# Nanobody design against alkylmercury lyase

The target is alkylmercury lyase from Actinomycetes.

Target sequence: MDVRLLYFDGCPNWTVAEERLRSALVSVGRGDEPVHRVLVETTEEAERLGFIGSPTIVIDGRDPFASGEERPALACRVFTTPDGRAGSPTVEQLVEVLS

Starting nanobody (VHH), numbered sequentially along the chain: QVQLQESGGGLVQPGGSLRLSCAASGFTFSDNDMYWVRQAPEKGLEWVSTIDPKGDFTYYKDSVKGRFTVSRDNAKNTLYLQMNSLKPEDAAQYYCAKEDYEPDGYSERFLAFLYRGQGTQVTVSS

A model of the two together, with the target as the first chain:
Amino acid sequence: MDVRLLYFDGCPNWTVAEERLRSALVSVGRGDEPVHRVLVETTEEAERLGFIGSPTIVIDGRDPFASGEERPALACRVFTTPDGRAGSPTVEQLVEVLS
Amino acid sequence: QVQLQESGGGLVQPGGSLRLSCAASGFTFSDNDMYWVRQAPEKGLEWVSTIDPKGDFTYYKDSVKGRFTVSRDNAKNTLYLQMNSLKPEDAAQYYCAKEDYEPDGYSERFLAFLYRGQGTQVTVSS
Repeated sequence: MDVRLLYFDGCPNWTVAEERLRSALVSVGRGDEPVHRVLVETTEEAERLGFIGSPTIVIDGRDPFASGEERPALACRVFTTPDGRAGSPTVEQLVEVLS
Repeated sequence: QVQLQESGGGLVQPGGSLRLSCAASGFTFSDNDMYWVRQAPEKGLEWVSTIDPKGDFTYYKDSVKGRFTVSRDNAKNTLYLQMNSLKPEDAAQYYCAKEDYEPDGYSERFLAFLYRGQGTQVTVSS
């Protein structure tokens, strides 16, 4: 399993997303799995890396929260969660996509 | 109609200082995150700094931390960037920018640089 978290420091919610992602990995028995953080600061880097906004959570080469319609951009993502719109998926949503 | 106009650029020596201003109109300035971005020749747009609507939280790219300070005056609808200890690599066209929801998008995201002004040039030379 390859897990990457692409982030943009202008949108700080990536730190919450990383914490939740690590917790979700523990919950599915993959607590030893490294999470590779990738900083994105330019529109060129966003194009090259397929970054669709902070956070972009790549699991085995694909962001499971992406619709597929997003163009690469320096952006702040908003996720639909059971508790409303938020800057990160819940731990439960992350467990689901890791399972 | 969103309007952003940058000013305060110029030529400085390495180690020098400049203060950039951005006059904003056509939207509720105090409700919006604001951004400074820059573009050097042959590069895409590069994020420099972000400030939240109230000015309580500021964020900077690592290479400018401790040298640049973003601030805002919501009563004057004005965004500022104080740039100290300028280096040749800081030379660029500087833009202030406003985020908004992606137009016509299916994605739930704010594009950080959706609106920007015409920019102001910062040149750093010995």

All structures and binding effects described here are computed predictions, not measurements.

## Step 1: A112I

The starting design is the first template. Its CDR3 residue A112 rests against target F8 and shares a backbone hydrogen bond with target L74. With isoleucine here, predicted affinity rises, and this variant becomes the template.

I112 keeps those interactions and adds packing against target L74 and A75, probably filling hydrophobic space that alanine leaves empty. Elsewhere, binder W47 gains packing against target E41, and binder T50 now touches target G10 and hydrogen-bonds to its backbone.

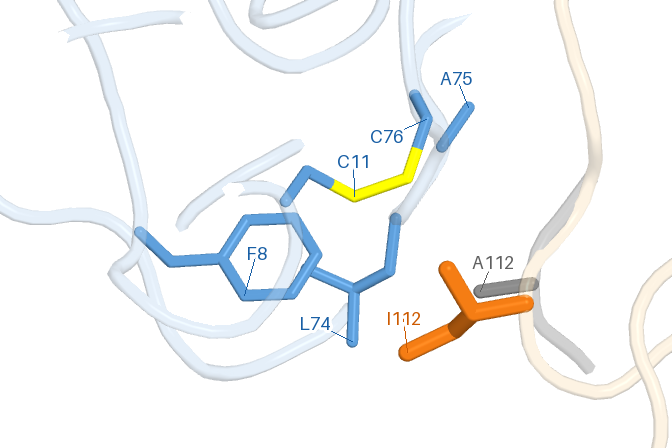
A112I, with the old side chain in gray, the new one in orange and target F8, L74 and A75 among the residues in blue. The close-ups each come from a single predicted structure, whose polar contacts are dashed; the text follows the consensus of the predictions, so the two can differ.

## Step 2: E99I

E99, in CDR3, only grazes target C76. Swapping it for isoleucine is predicted to diminish binding greatly, so the template stands.

The variant has no reliably modelled pose. So faint a contact does not explain the loss; the acidic side chain may instead help shape CDR3.

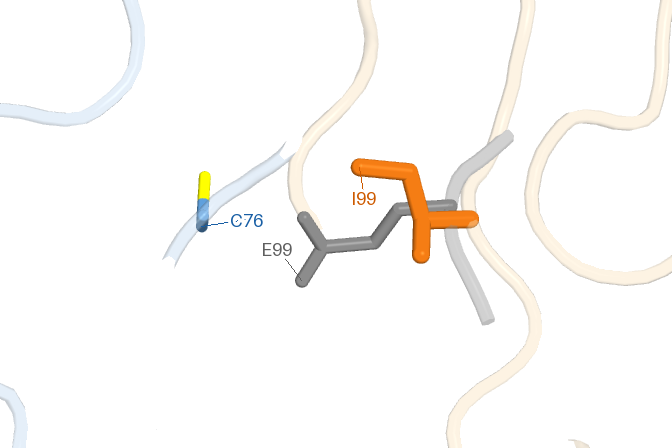
E99I laid onto the template's pose, beside target C76.

## Step 3: E108Y

Tyrosine replaces CDR3 residue E108, which forms a salt bridge with target R85 and a backbone hydrogen bond with target V78. Predicted affinity is about the same, and the swap is not carried forward.

Y108 preserves the backbone bond and lies against both target residues. That packing plausibly makes up for the missing charge pair.

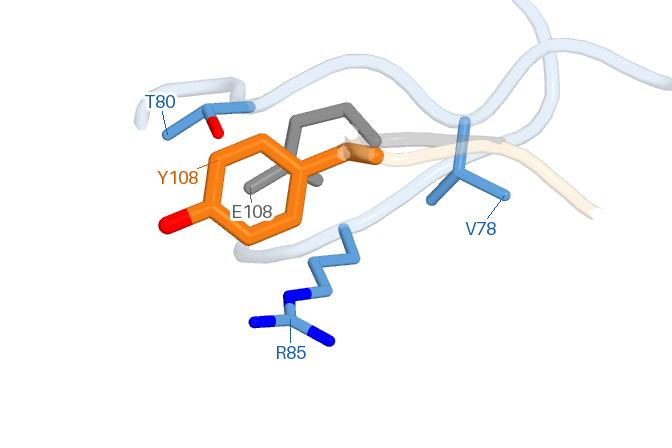
E108Y with target V78, T80 and R85.

## Step 4: R109S

In CDR3, R109 hydrogen-bonds to the backbone of target I52 and R71 while leaning on target A75 and R77. Predicted affinity falls sharply when it becomes serine, and the template keeps arginine.

S109 retains only the bond to I52. It seems too short to span the target segments that arginine links.

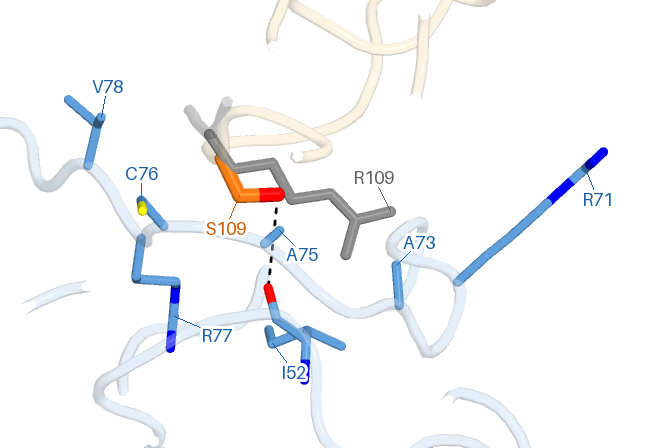
R109S among target I52, R71, A75 and R77.

## Step 5: R109K

Lysine takes the place of binder R109, which contacts target I52, R71, A75 and R77. This swap is predicted to diminish binding, though less than serine, and is dropped.

K109 holds the bond to R71 and the contact with A75, but loses I52 and R77. Length and positive charge appear to do part of the job, while arginine's broad guanidinium group can bridge more backbone oxygens.

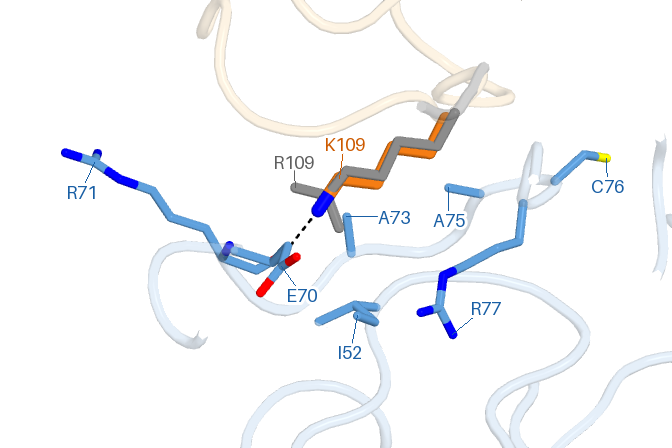
R109K with target I52, R71, A75 and R77 nearby.

## Step 6: I112E

Binder I112 sits against target F8, L74 and A75, its backbone bonded to L74. With glutamate in its place, predicted affinity falls steeply. Isoleucine stays.

No dependable pose emerges, so the new contacts are unknown. A likely cause is the cost of burying a charge against a nonpolar patch.

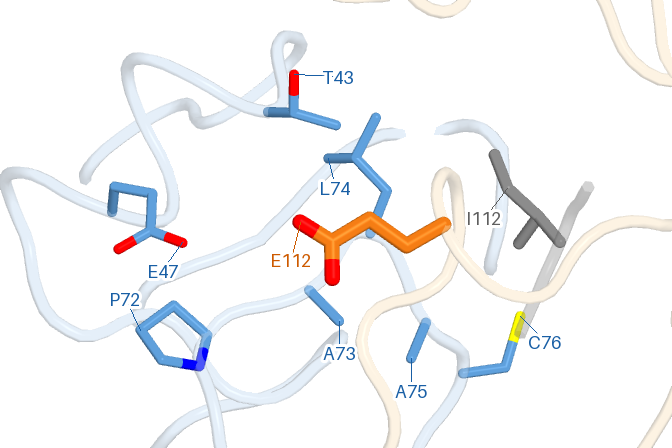
I112E superimposed on the template's pose, near target A73, L74, A75 and C76.

## Step 7: T50L

T50, in CDR2, touches target G10 and hydrogen-bonds to its backbone. Leucine here is predicted to diminish binding substantially, leaving the template unchanged.

L50 still touches G10, but its side chain cannot form the bond. Packing also disappears between binder W47 and target E41, and between binder I112 and target A75. A larger, nonpolar group probably suits this exposed backbone poorly.

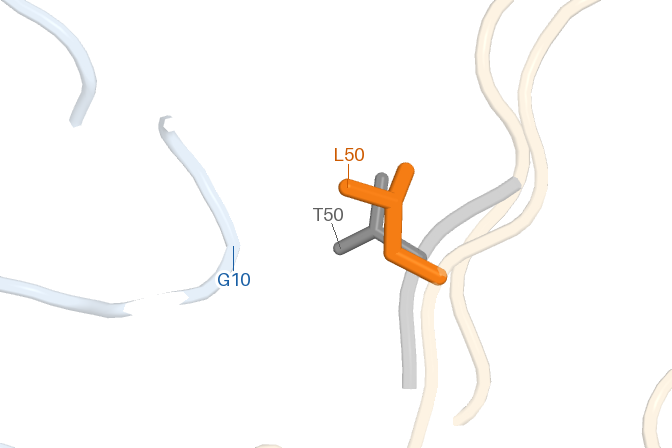
T50L next to target G10.

## Step 8: T50I

Isoleucine keeps the branched shape of binder T50 and replaces the hydroxyl, its link to the backbone of target G10, with an ethyl group. Predicted affinity falls a long way, and the swap is discarded.

I50 meets G10 without a hydrogen bond. Binder W47, Y59 and K61 lose their packing against target G10, P12 and E41, respectively, suggesting that nonpolar bulk here unsettles the surrounding interface.

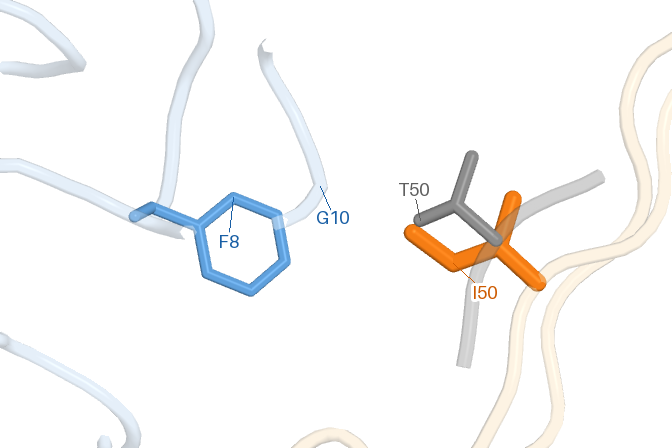
T50I with target F8 and G10.

## Step 9: T50Q

Binder T50, which touches and hydrogen-bonds to target G10, becomes glutamine. The result is a large fall in predicted affinity, so threonine remains.

Q50 keeps both interactions with G10, yet binder W47 and K61 no longer pack against target E41, and binder Y59 leaves target P12. A hydrogen bond is apparently not enough: the longer side chain may push its neighbours off the target.

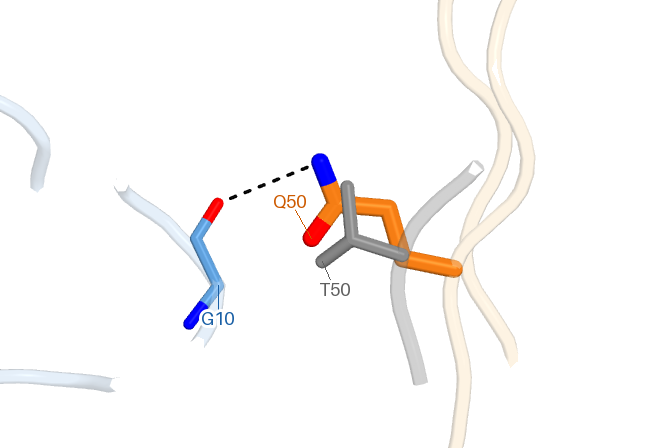
T50Q beside target G10.

## Step 10: L111N

CDR3 residue L111 makes only glancing contact with target A73, L74 and A75. Changing it to asparagine is predicted to diminish binding severely, and the template keeps leucine.

N111 still brushes L74 and A75, while binder I112 loses its contact with A75. These small shifts hardly explain the outcome. Leucine may support the loop's own conformation.

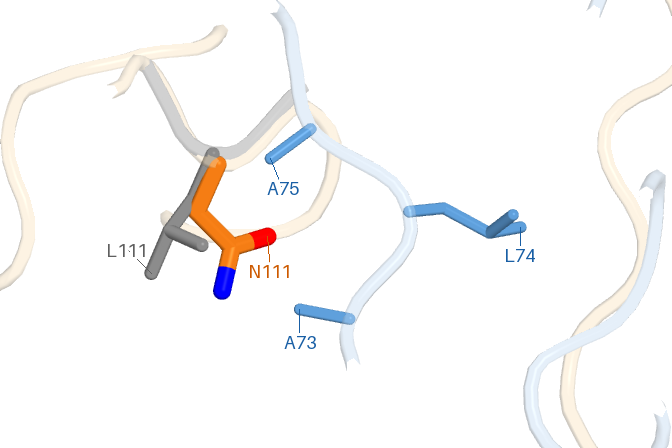
L111N alongside target A73, L74 and A75.

## Step 11: Y59L

Leucine replaces Y59, a CDR2 residue lying against target P12. Predicted affinity falls markedly, and the swap is not kept.

L59 touches target G10 as well as P12, but binder W47, T50 and I112 lose packing against target E41, G10 and A75, respectively. Aromatic rings stack well on proline, and this one may help seat the whole binder.

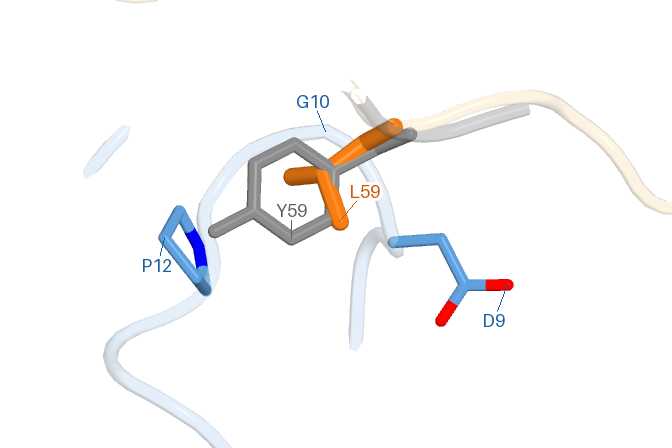
Y59L with target D9, G10 and P12.

## Step 12: I112M

Binder I112, in contact with target F8, L74 and A75, is swapped for the longer, unbranched methionine. This is predicted to diminish binding greatly, so I112 is retained.

M112 still touches F8 but reaches to target G10, C11 and C76, giving up A75 and L74, backbone bond included. Binder T50 loses its hold on G10, and binder W47 its packing against target E41. The site seems to need a compact shape as well as hydrophobicity.

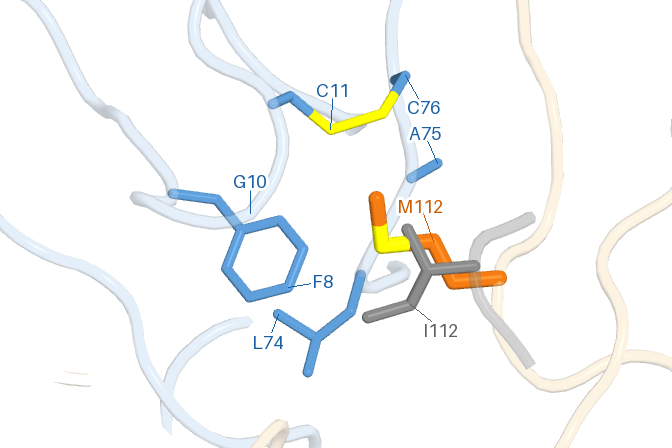
I112M among target F8, G10, C11, L74, A75 and C76.

## Step 13: T50H

Histidine puts a polar ring where binder T50 touches and hydrogen-bonds to target G10. Predicted affinity falls far below that of the template, which stands.

H50 maintains both interactions, but binder W47 and K61 lose packing against target E41, as does binder I112 against target A75. Like glutamine, histidine is probably too large for this spot.

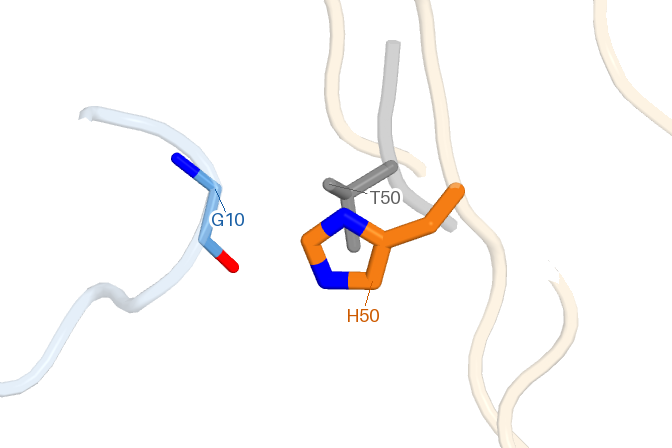
T50H near target G10.

## Step 14: R109F

Phenylalanine replaces binder R109, which bonds to the backbone of target I52 and R71 and rests on target A75 and R77. A steep fall in predicted affinity follows, and arginine stays.

F109 touches only A75. Binder E108 gains packing against target R85, while binder T50 and I112 lose theirs against target G10 and A75. Together with serine and lysine, this suggests that the position needs far-reaching hydrogen-bond donors, which bulk cannot replace.

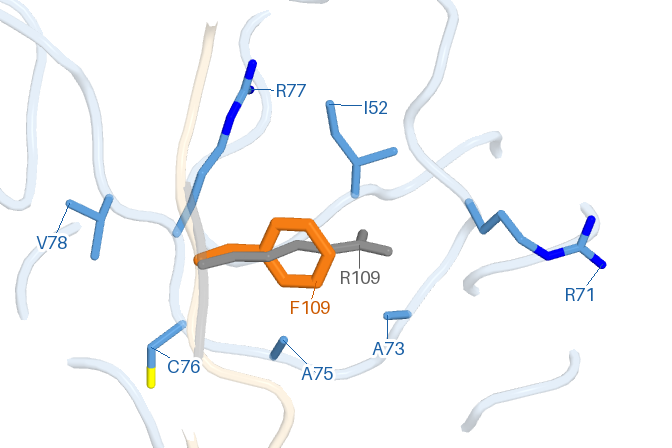
R109F with target I52, R71, A75 and R77.

## Step 15: E99D

Binder E99, in faint contact with target C76, is shortened to aspartate. Predicted affinity holds roughly steady, and the template keeps E99.

D99 has no consistent target contact. Binder F110 gains packing against C76, while binder T50 loses its bond and contact with target G10, and binder I112 loses target A75. Such losses are therefore not always costly. The contrast with isoleucine suggests that charge or polarity matters at position 99, perhaps within the nanobody itself.

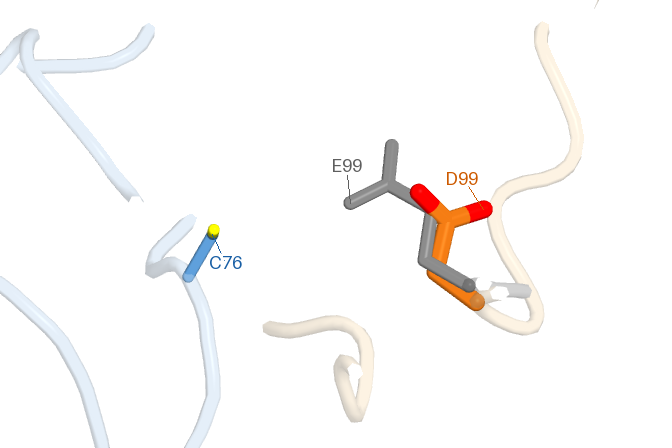
E99D beside target C76.

## Step 16: F110W

F110, in CDR3, lies against target V78 and shares a backbone hydrogen bond with target C76. Enlarging it to tryptophan is predicted to diminish binding, so the swap is dropped.

W110 keeps both interactions. Binder Y106, S107 and E108 gain packing against target E69, E70 and V78, respectively, while binder T50 loses it against target G10. The contacts do not explain the decline, though the bigger ring may strain the loop.

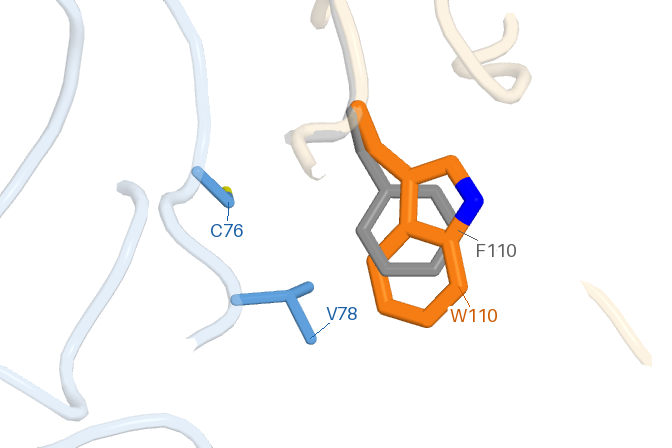
F110W with target C76 and V78.

## Step 17: T50N

Asparagine replaces binder T50, which touches target G10 and bonds to its backbone. The swap is predicted to boost binding, and the variant, which also carries I112, becomes the template.

N50 keeps both interactions, and binder Y59 now also lies against G10. The short amide probably supplies the hydrogen bond that leucine and isoleucine cannot, without the crowding inferred for glutamine and histidine.

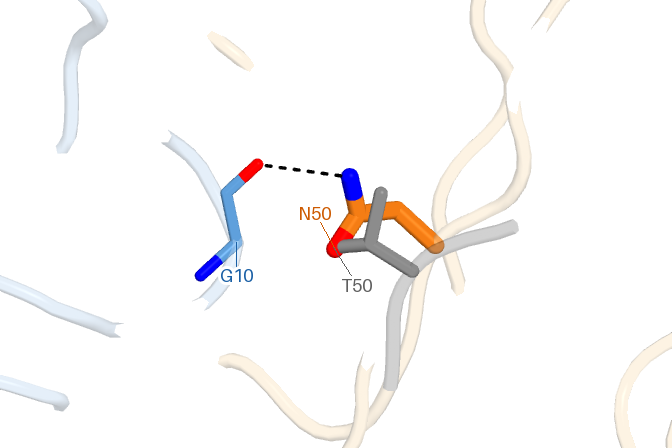
T50N next to target G10.

## Step 18: Y106F

CDR3 residue Y106 just skims target E69, and phenylalanine removes its hydroxyl. Predicted affinity is essentially unchanged, so the template keeps tyrosine.

F106 makes a similarly faint contact with target S67. The hydroxyl appears to contribute little at this edge of the interface.

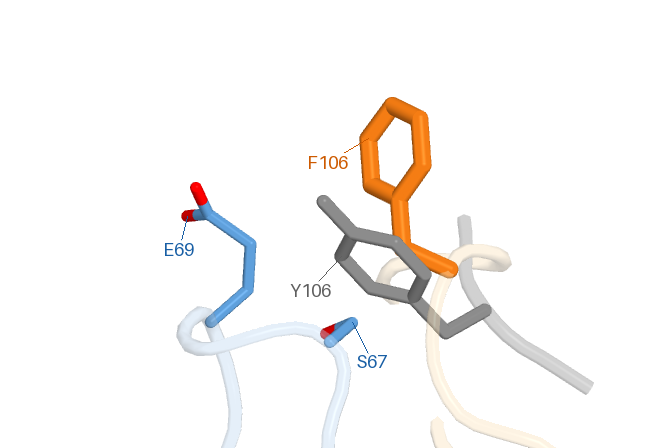
Y106F with target S67 and E69.

## The resulting design

The best design carries A112I and T50N, and its predicted affinity is far above that of the starting nanobody. Its interface is modelled with confidence.

Final sequence: QVQLQESGGGLVQPGGSLRLSCAASGFTFSDNDMYWVRQAPEKGLEWVSNIDPKGDFTYYKDSVKGRFTVSRDNAKNTLYLQMNSLKPEDAAQYYCAKEDYEPDGYSERFLIFLYRGQGTQVTVSS

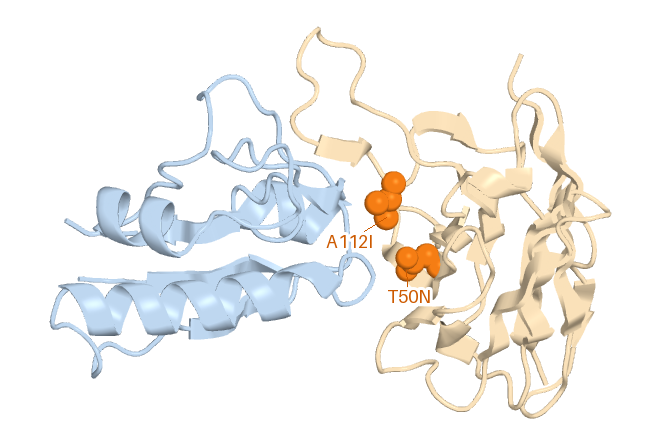
The whole final complex, with the target in pale blue, the binder in pale orange and the side chains from A112I and T50N as orange spheres.

## What this target wants from a binder

The predictions favor a CDR3 whose backbone pairs with the target's: binder positions 108, 110 and 112 bond to target V78, C76 and L74, respectively. Position 112 does best with a compact, branched hydrophobe, isoleucine, against target F8, L74 and A75. Position 109 favors arginine, which reaches the backbone of both target I52 and R71, and position 110 prefers phenylalanine to tryptophan.

In CDR2, the models favor a small hydrogen-bonding residue at 50 facing target G10, with asparagine ahead of threonine, and tyrosine at 59 against target P12. The framework contributes too, although no swap tests it. Binder L45 and W47 make backbone bonds to target T43 and E41, and W47 covers target F8 to G10. Binder K61 and K65 form salt bridges with target E41 and D9.

On the binder, the predictions argue against glutamate or methionine at 112, shorter or nonpolar replacements for R109, nonpolar or large side chains at 50, and leucine at 59. Tyrosine at 108 and phenylalanine at 106 are tolerated but bring no gain. Light contact does not make a position free to change: the models favor keeping an acidic residue at 99 and leucine at 111, although both scarcely meet the target.